Designing a minibinder against an SCP2 domain-containing protein

Our target is an SCP2 domain-containing protein from Polyangia, possibly just one domain of it. The site we are looking at is mostly helical and includes a short loop.

Here is the target: MNDRSNPDHVRVLSRLADYSALAAHLSALGLRQAATMSWTPGSTPDCAEWRGDGVTVQFETDFDTGLKTLTVDGEIEDGWADGLDLMTVAEAELLIGSADKGEALIGLAAARILGAPELEEAVKMRLLDPDFDIGGEAAMAISDIHSRNRRRKRL

Here is our starting binder: PKTPDTYSERVDFILDLRLSRRGTIRSRGRDLNDEDKAAIAEELGFDNWDEASAALKKAVAEL

Every structure and binding effect we discuss is computed, and none is measured. The binder has 63 residues, so anything numbered 120 or above belongs to the target. The binder's first helix lies across the site, while its third meets the target's Leu127 and Leu128. Each step makes replacements in the reference, the best design so far.

Step 1. With Ser8 to Asp introduced, predicted affinity rises. On the first helix, serine hydrogen-bonds to the target's His146. Aspartate keeps that bond and adds a salt bridge to Arg150, a plausible source of the gain. Further along, Ile25 now meets Phe132 and Arg26 pairs with Asp133. This becomes our reference.

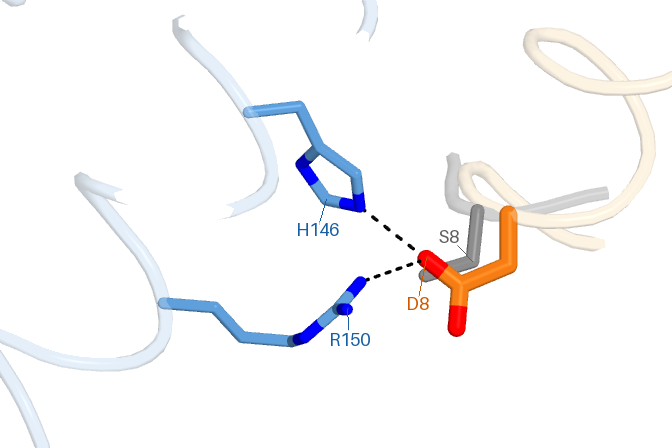
Ser8 to Asp beside His146 and Arg150, with the old side chain gray, the new one orange and target residues blue. Dashes in these pictures mark polar contacts in a single prediction; the text follows the consensus of the predictions, so the two can differ.

Step 2. The variant with Tyr7 to Lys and Asp16 to Ala is expected to bind more tightly than the reference. Lysine turns tyrosine's hydrogen bond with Glu120 into a salt bridge and still rests against His146. Position 16 has no lasting target contact either way. The charge pairing may help, but we cannot separate the replacements, and we keep both.

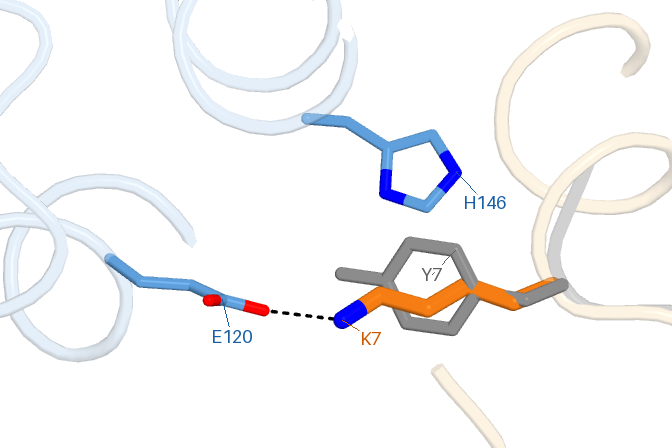
Tyr7 to Lys beside Glu120 and His146.

Step 3. Once Leu15 to Met is introduced, the binder is predicted to be neither tighter nor weaker. Leucine, in the middle of the first helix, touches Ala139, Met140 and Ser143. Methionine loses Met140 but is similarly hydrophobic, which may be enough here. Leucine stays.

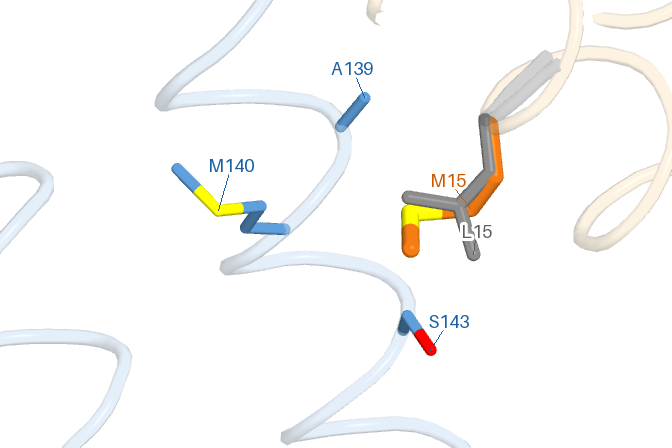
Leu15 to Met beside Ala139, Met140 and Ser143.

Step 4. With Arg21 to Asn, Ile25 to Val and Glu42 to Lys, computed affinity goes up. Asparagine reaches Phe132, which arginine did not, and valine retains isoleucine's contact with that ring. Position 42, on the second helix, remains off the interface. Arg22 gains Asp133, while Ile14 loses Ala139 and Leu15 loses Ser143. A better fit around Phe132 is one possible explanation. All three carry forward.

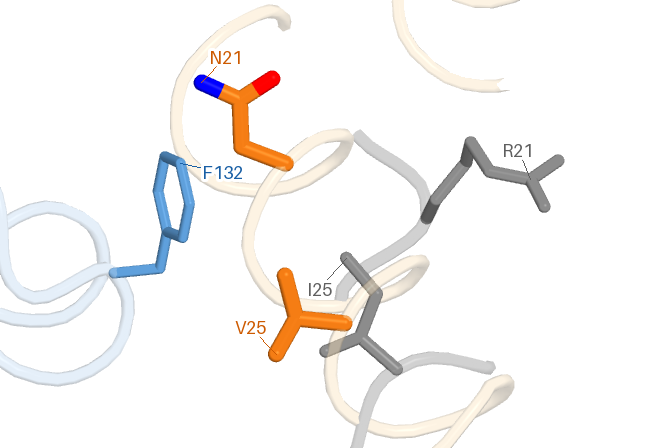
Ile25 to Val and Arg21 to Asn around Phe132.

Step 5. Combining Asp8 to Ser, Leu15 to Ile and Arg22 to Gln sends predicted affinity far below the reference. The complex cannot be modelled reliably, so we have no new contacts to read. We have removed the charges that paired position 8 with Arg150 and position 22 with Glu137, and reshaped the side chain facing Ala139 and Met140. Any of these could matter, and we keep none.

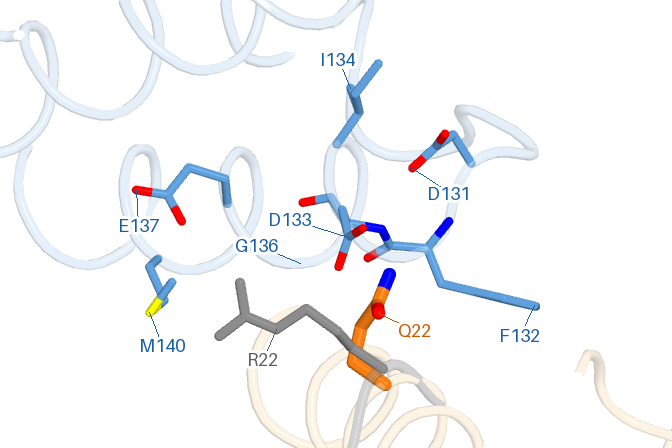
Arg22 to Gln, overlaid on the earlier design's pose, near Phe132, Asp133 and Glu137.

Step 6. Once Leu32 to Pro is introduced, we have a much weaker binder in the model. Both residues touch Phe132 from a binder loop, and Asp31 now joins in, so the contacts do not explain the drop. Perhaps proline's constrained backbone strains the loop. We stay with leucine.

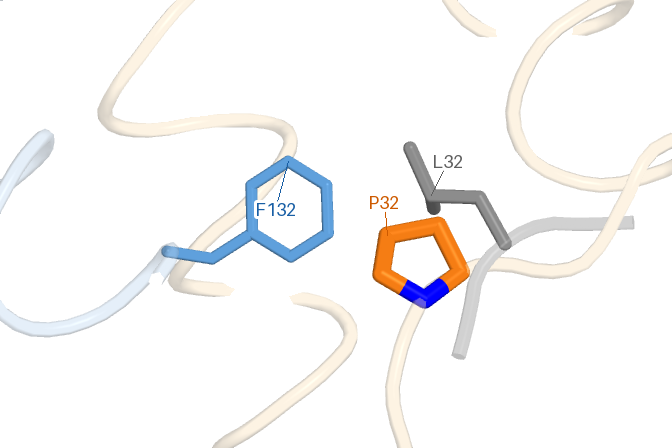
Leu32 to Pro beside Phe132.

Step 7. With Arg22 to Ile and Leu63 to Ala, predicted affinity falls steeply, and the binder's placement becomes uncertain. Arginine lay against Phe132 and Asp133 and formed a salt bridge with Glu137, which isoleucine cannot do. The terminal leucine only grazed Lys124, Leu127 and Ile142. That makes position 22 a suspect, without isolating it. The reference stands.

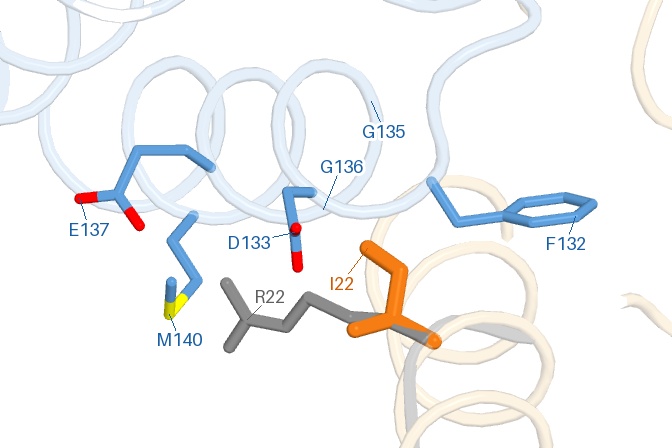
Arg22 to Ile, superposed on the earlier design's pose, near Phe132, Asp133 and Glu137.

Step 8. The variant carrying Leu32 to Phe and Lys57 to Gln sinks below the reference in computed affinity. Position 32 still meets Phe132, and position 57, on the third helix, still meets Leu128. Unchanged partners leave the loss unexplained, and we set both aside.

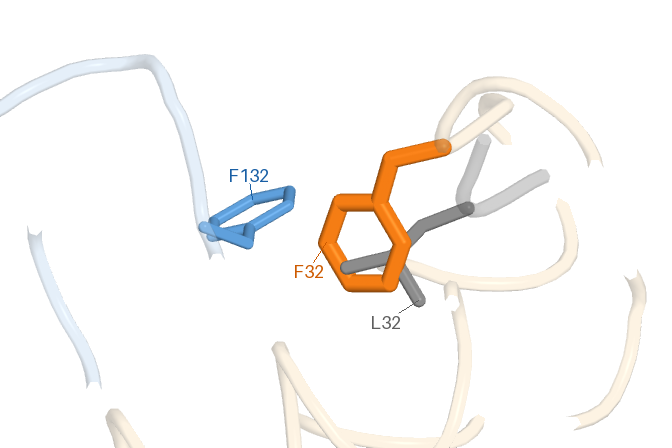
Leu32 to Phe beside Phe132.

Step 9. Once Leu17 to Phe and Ser20 to Leu are introduced, the binder is predicted to become tighter. Neither first-helix position holds a target contact, before or after. The benefit may be indirect: leucine favors helices more than serine does, and larger hydrophobic groups could steady the fold. This is our new reference.

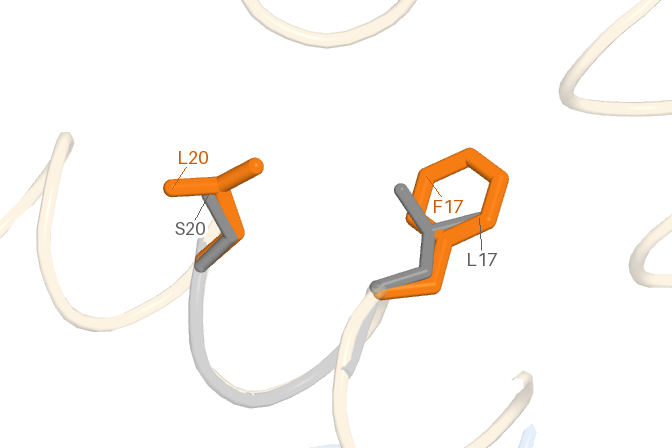
Leu17 to Phe and Ser20 to Leu, with no target residue close enough to draw.

Step 10. With Asn21 to Gly and Leu63 to Asn, modelled affinity falls. Glycine scarcely reaches Phe132, where asparagine sat against it. At the terminus, leucine's packing with Lys124 and Ile142 gives way to glancing contact with Glu120 and Lys124. Either loss could be responsible, so both original residues stay.

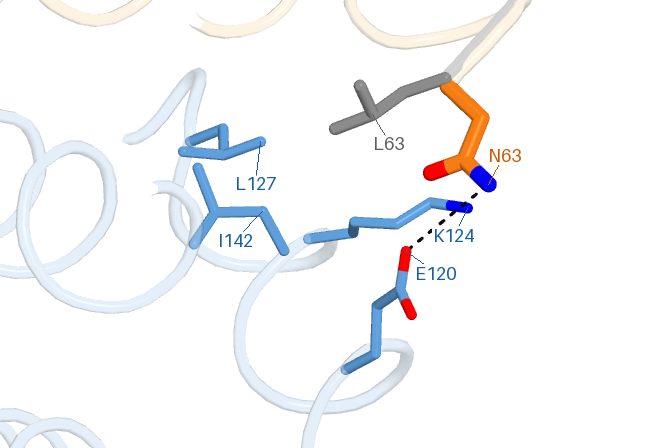
Leu63 to Asn near Glu120, Lys124, Leu127 and Ile142.

Step 11. Pairing Leu15 to Met with Arg26 to Asn puts expected affinity below the reference. Methionine keeps Ala139 and Met140 and adds Ser143, while asparagine gives up the salt bridge to Asp133. Arg22 also shifts from Asp133 to Gly136. Since methionine alone was neutral in an earlier background, position 26 is the likelier cause. We adopt neither.

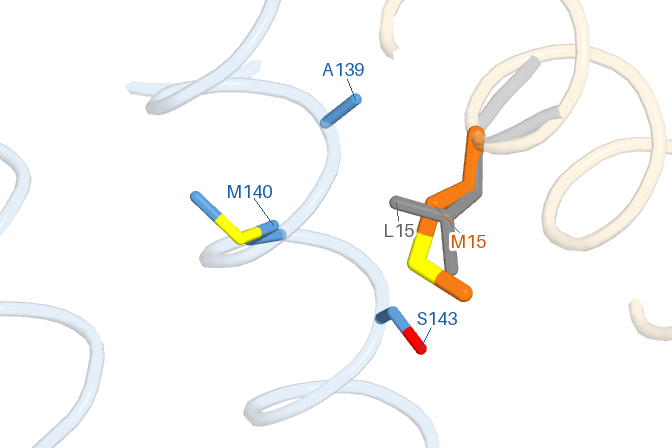
Leu15 to Met beside Ala139, Met140 and Ser143.

Step 12. Once Ile14 to Val and Arg22 to Tyr are introduced, the model gives a far weaker binder. Valine preserves the Leu127 contact. Tyrosine touches Asp133 but loses Phe132 and the Glu137 salt bridge. Arg26 also lets go of Asp133, and Leu63 of Ile142. An uncharged ring may suit this acidic patch poorly, though valine could contribute. The reference is unchanged.

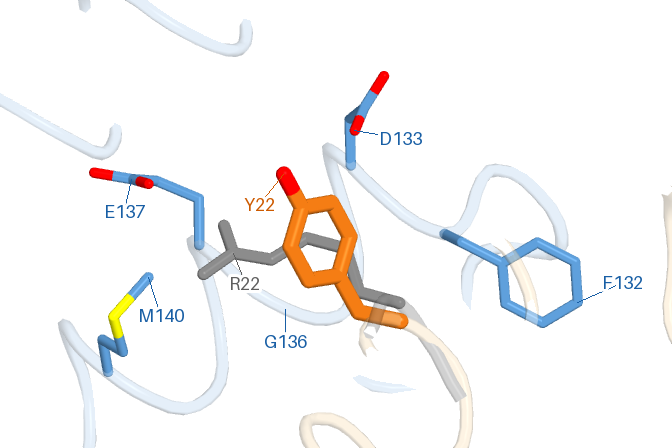
Arg22 to Tyr near Phe132, Asp133 and Glu137.

Step 13. With Leu15 to Val, Arg18 to His and Arg22 to Ala, predicted affinity drops. Valine keeps Ala139 but loses Met140. Arg18 hydrogen-bonded to the backbone of Leu127 and Asp129, whereas histidine bonds to that of Leu127 and Gly135. Alanine makes no lasting contact, Leu19 loses Met140, and Arg26 loses Asp133. The shorter side chains plausibly cover too little of the site, and we leave them behind.

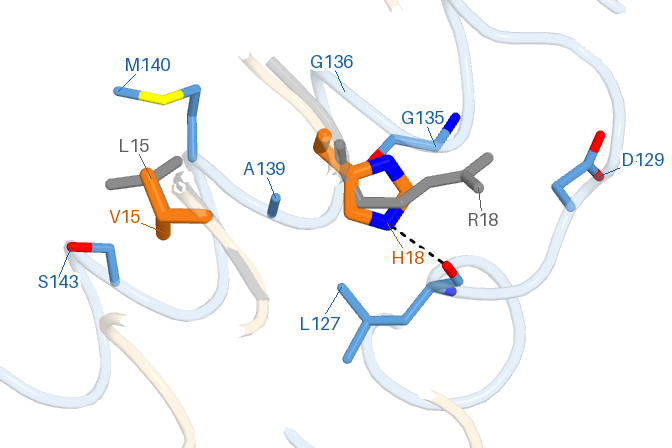
Arg18 to His and Leu15 to Val near Leu127, Asp129, Gly135, Ala139 and Met140.

Step 14. The variant with Leu19 to Ile, Arg22 to Lys and Val25 to Ala stays about level with the reference in computed affinity. Isoleucine keeps Met140 and adds Gly136, and alanine still touches Phe132. Lysine retains Phe132 and Asp133 without the Glu137 salt bridge, suggesting that a long, positive side chain matters more than that particular pairing. We keep the reference.

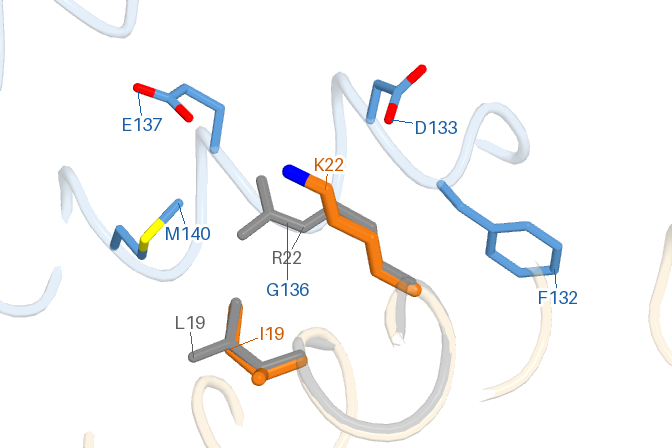
Arg22 to Lys and Leu19 to Ile near Phe132, Asp133, Gly136, Glu137 and Met140.

Step 15. Once Leu19 to Phe and Leu56 to His are introduced, predicted binding becomes much weaker. Phenylalanine loses Met140, and histidine merely brushes Leu127 and Leu128, where leucine fitted against Leu128. New contacts, from Arg18 to the Asp131 backbone and from Arg22 to Gly136, apparently do not compensate. Rings may fit these hydrophobic spots poorly, and both leucines remain.

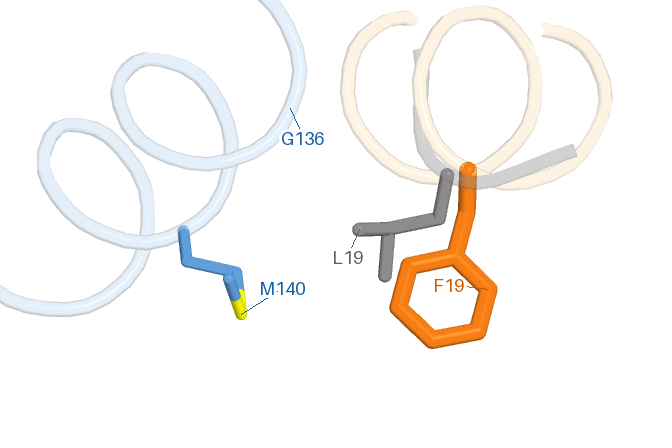
Leu19 to Phe near Gly136 and Met140.

Step 16. With Lys7 to Asp and Asp8 to Arg, modelled affinity holds about steady. The salt bridges to Glu120 and Arg150 vanish, as does the His146 hydrogen bond. Arg8 lies against the like-charged Arg150, and Leu63 gains His146. The contacts do not explain this tolerance, but it cautions us against calling those bridges essential. The reference stays.

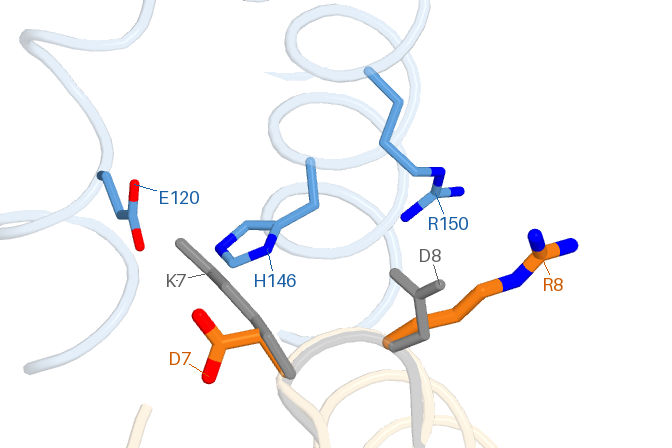
Asp8 to Arg and Lys7 to Asp near Glu120, His146 and Arg150.

Step 17. The variant with Asp8 to Glu and Leu32 to Gly is expected to bind less tightly than the reference. Glutamate keeps the Arg150 salt bridge but loses the His146 hydrogen bond, and glycine hardly reaches Phe132. Given the tolerance we just saw at position 8, the loop replacement seems the likelier cause. Neither is kept.

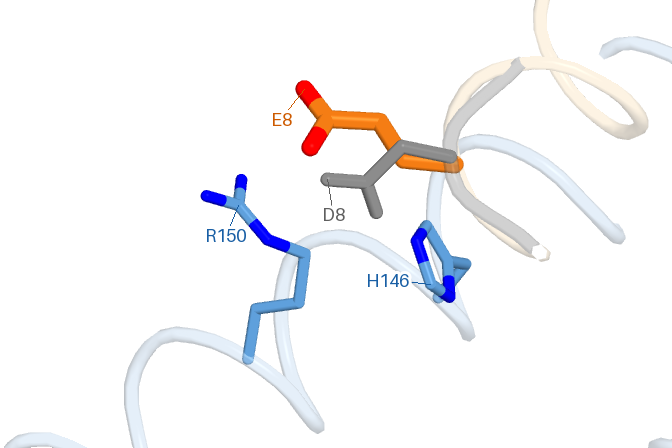
Asp8 to Glu beside His146 and Arg150.

Step 18. Once Arg18 to Glu and Leu63 to Ala are introduced, the binder is weaker in the prediction. Glutamate still touches Gly135 and Ala139, but cannot donate arginine's hydrogen bonds to the Leu127 and Asp129 backbone. Alanine loses Ile142 and only skims Glu120 and Lys124, although Val11 picks up Ile142. Both losses may count, and the reference stands.

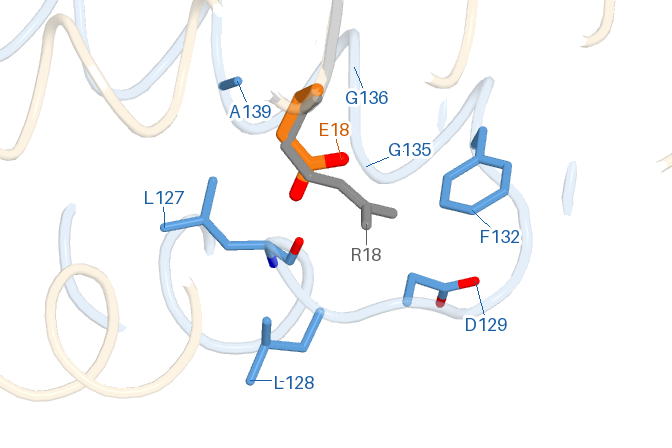
Arg18 to Glu near Leu127, Asp129, Gly135 and Ala139.

Our best design comes from step 9 and combines the replacements from steps 1, 2, 4 and 9. Its interface is modelled with confidence, and its predicted binding is far better than the start's.

Here is its sequence: PKTPDTKDERVDFILAFRLLNRGTVRSRGRDLNDEDKAAIAKELGFDNWDEASAALKKAVAEL

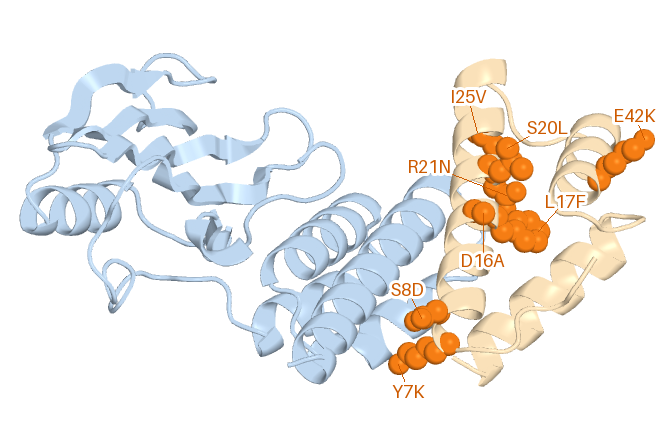
The final complex, with the target pale blue, the binder pale orange and side chains that differ from the start as orange spheres.

So what does this target want? The predictions favor a first helix with aliphatic side chains at 11, 14, 15 and 19, covering the target's Leu127, Ala139, Met140 and Ser143. They favor Arg18 bonding to the target's backbone, and long, positive side chains at 22 and 26 facing Asp133 and Glu137. Asn21, Val25 and Leu32 gather around Phe132, while Leu56, Lys57 and Val60 cover Leu128, and Leu63 meets Lys124 and Ile142. Lys7 and Asp8 complement Glu120 and Arg150, though reversing both charges is tolerated. Away from the interface, the pairing of Phe17 and Leu20 is also favored.

The clearest thing to avoid is proline at 32. The predictions also disfavor uncharged residues at 22 or 26, replacing Arg18, rings at 19 and 56, glycine at 21 or 32, and a small or polar residue at 63. Those warnings come from combined replacements, so we hold each more loosely.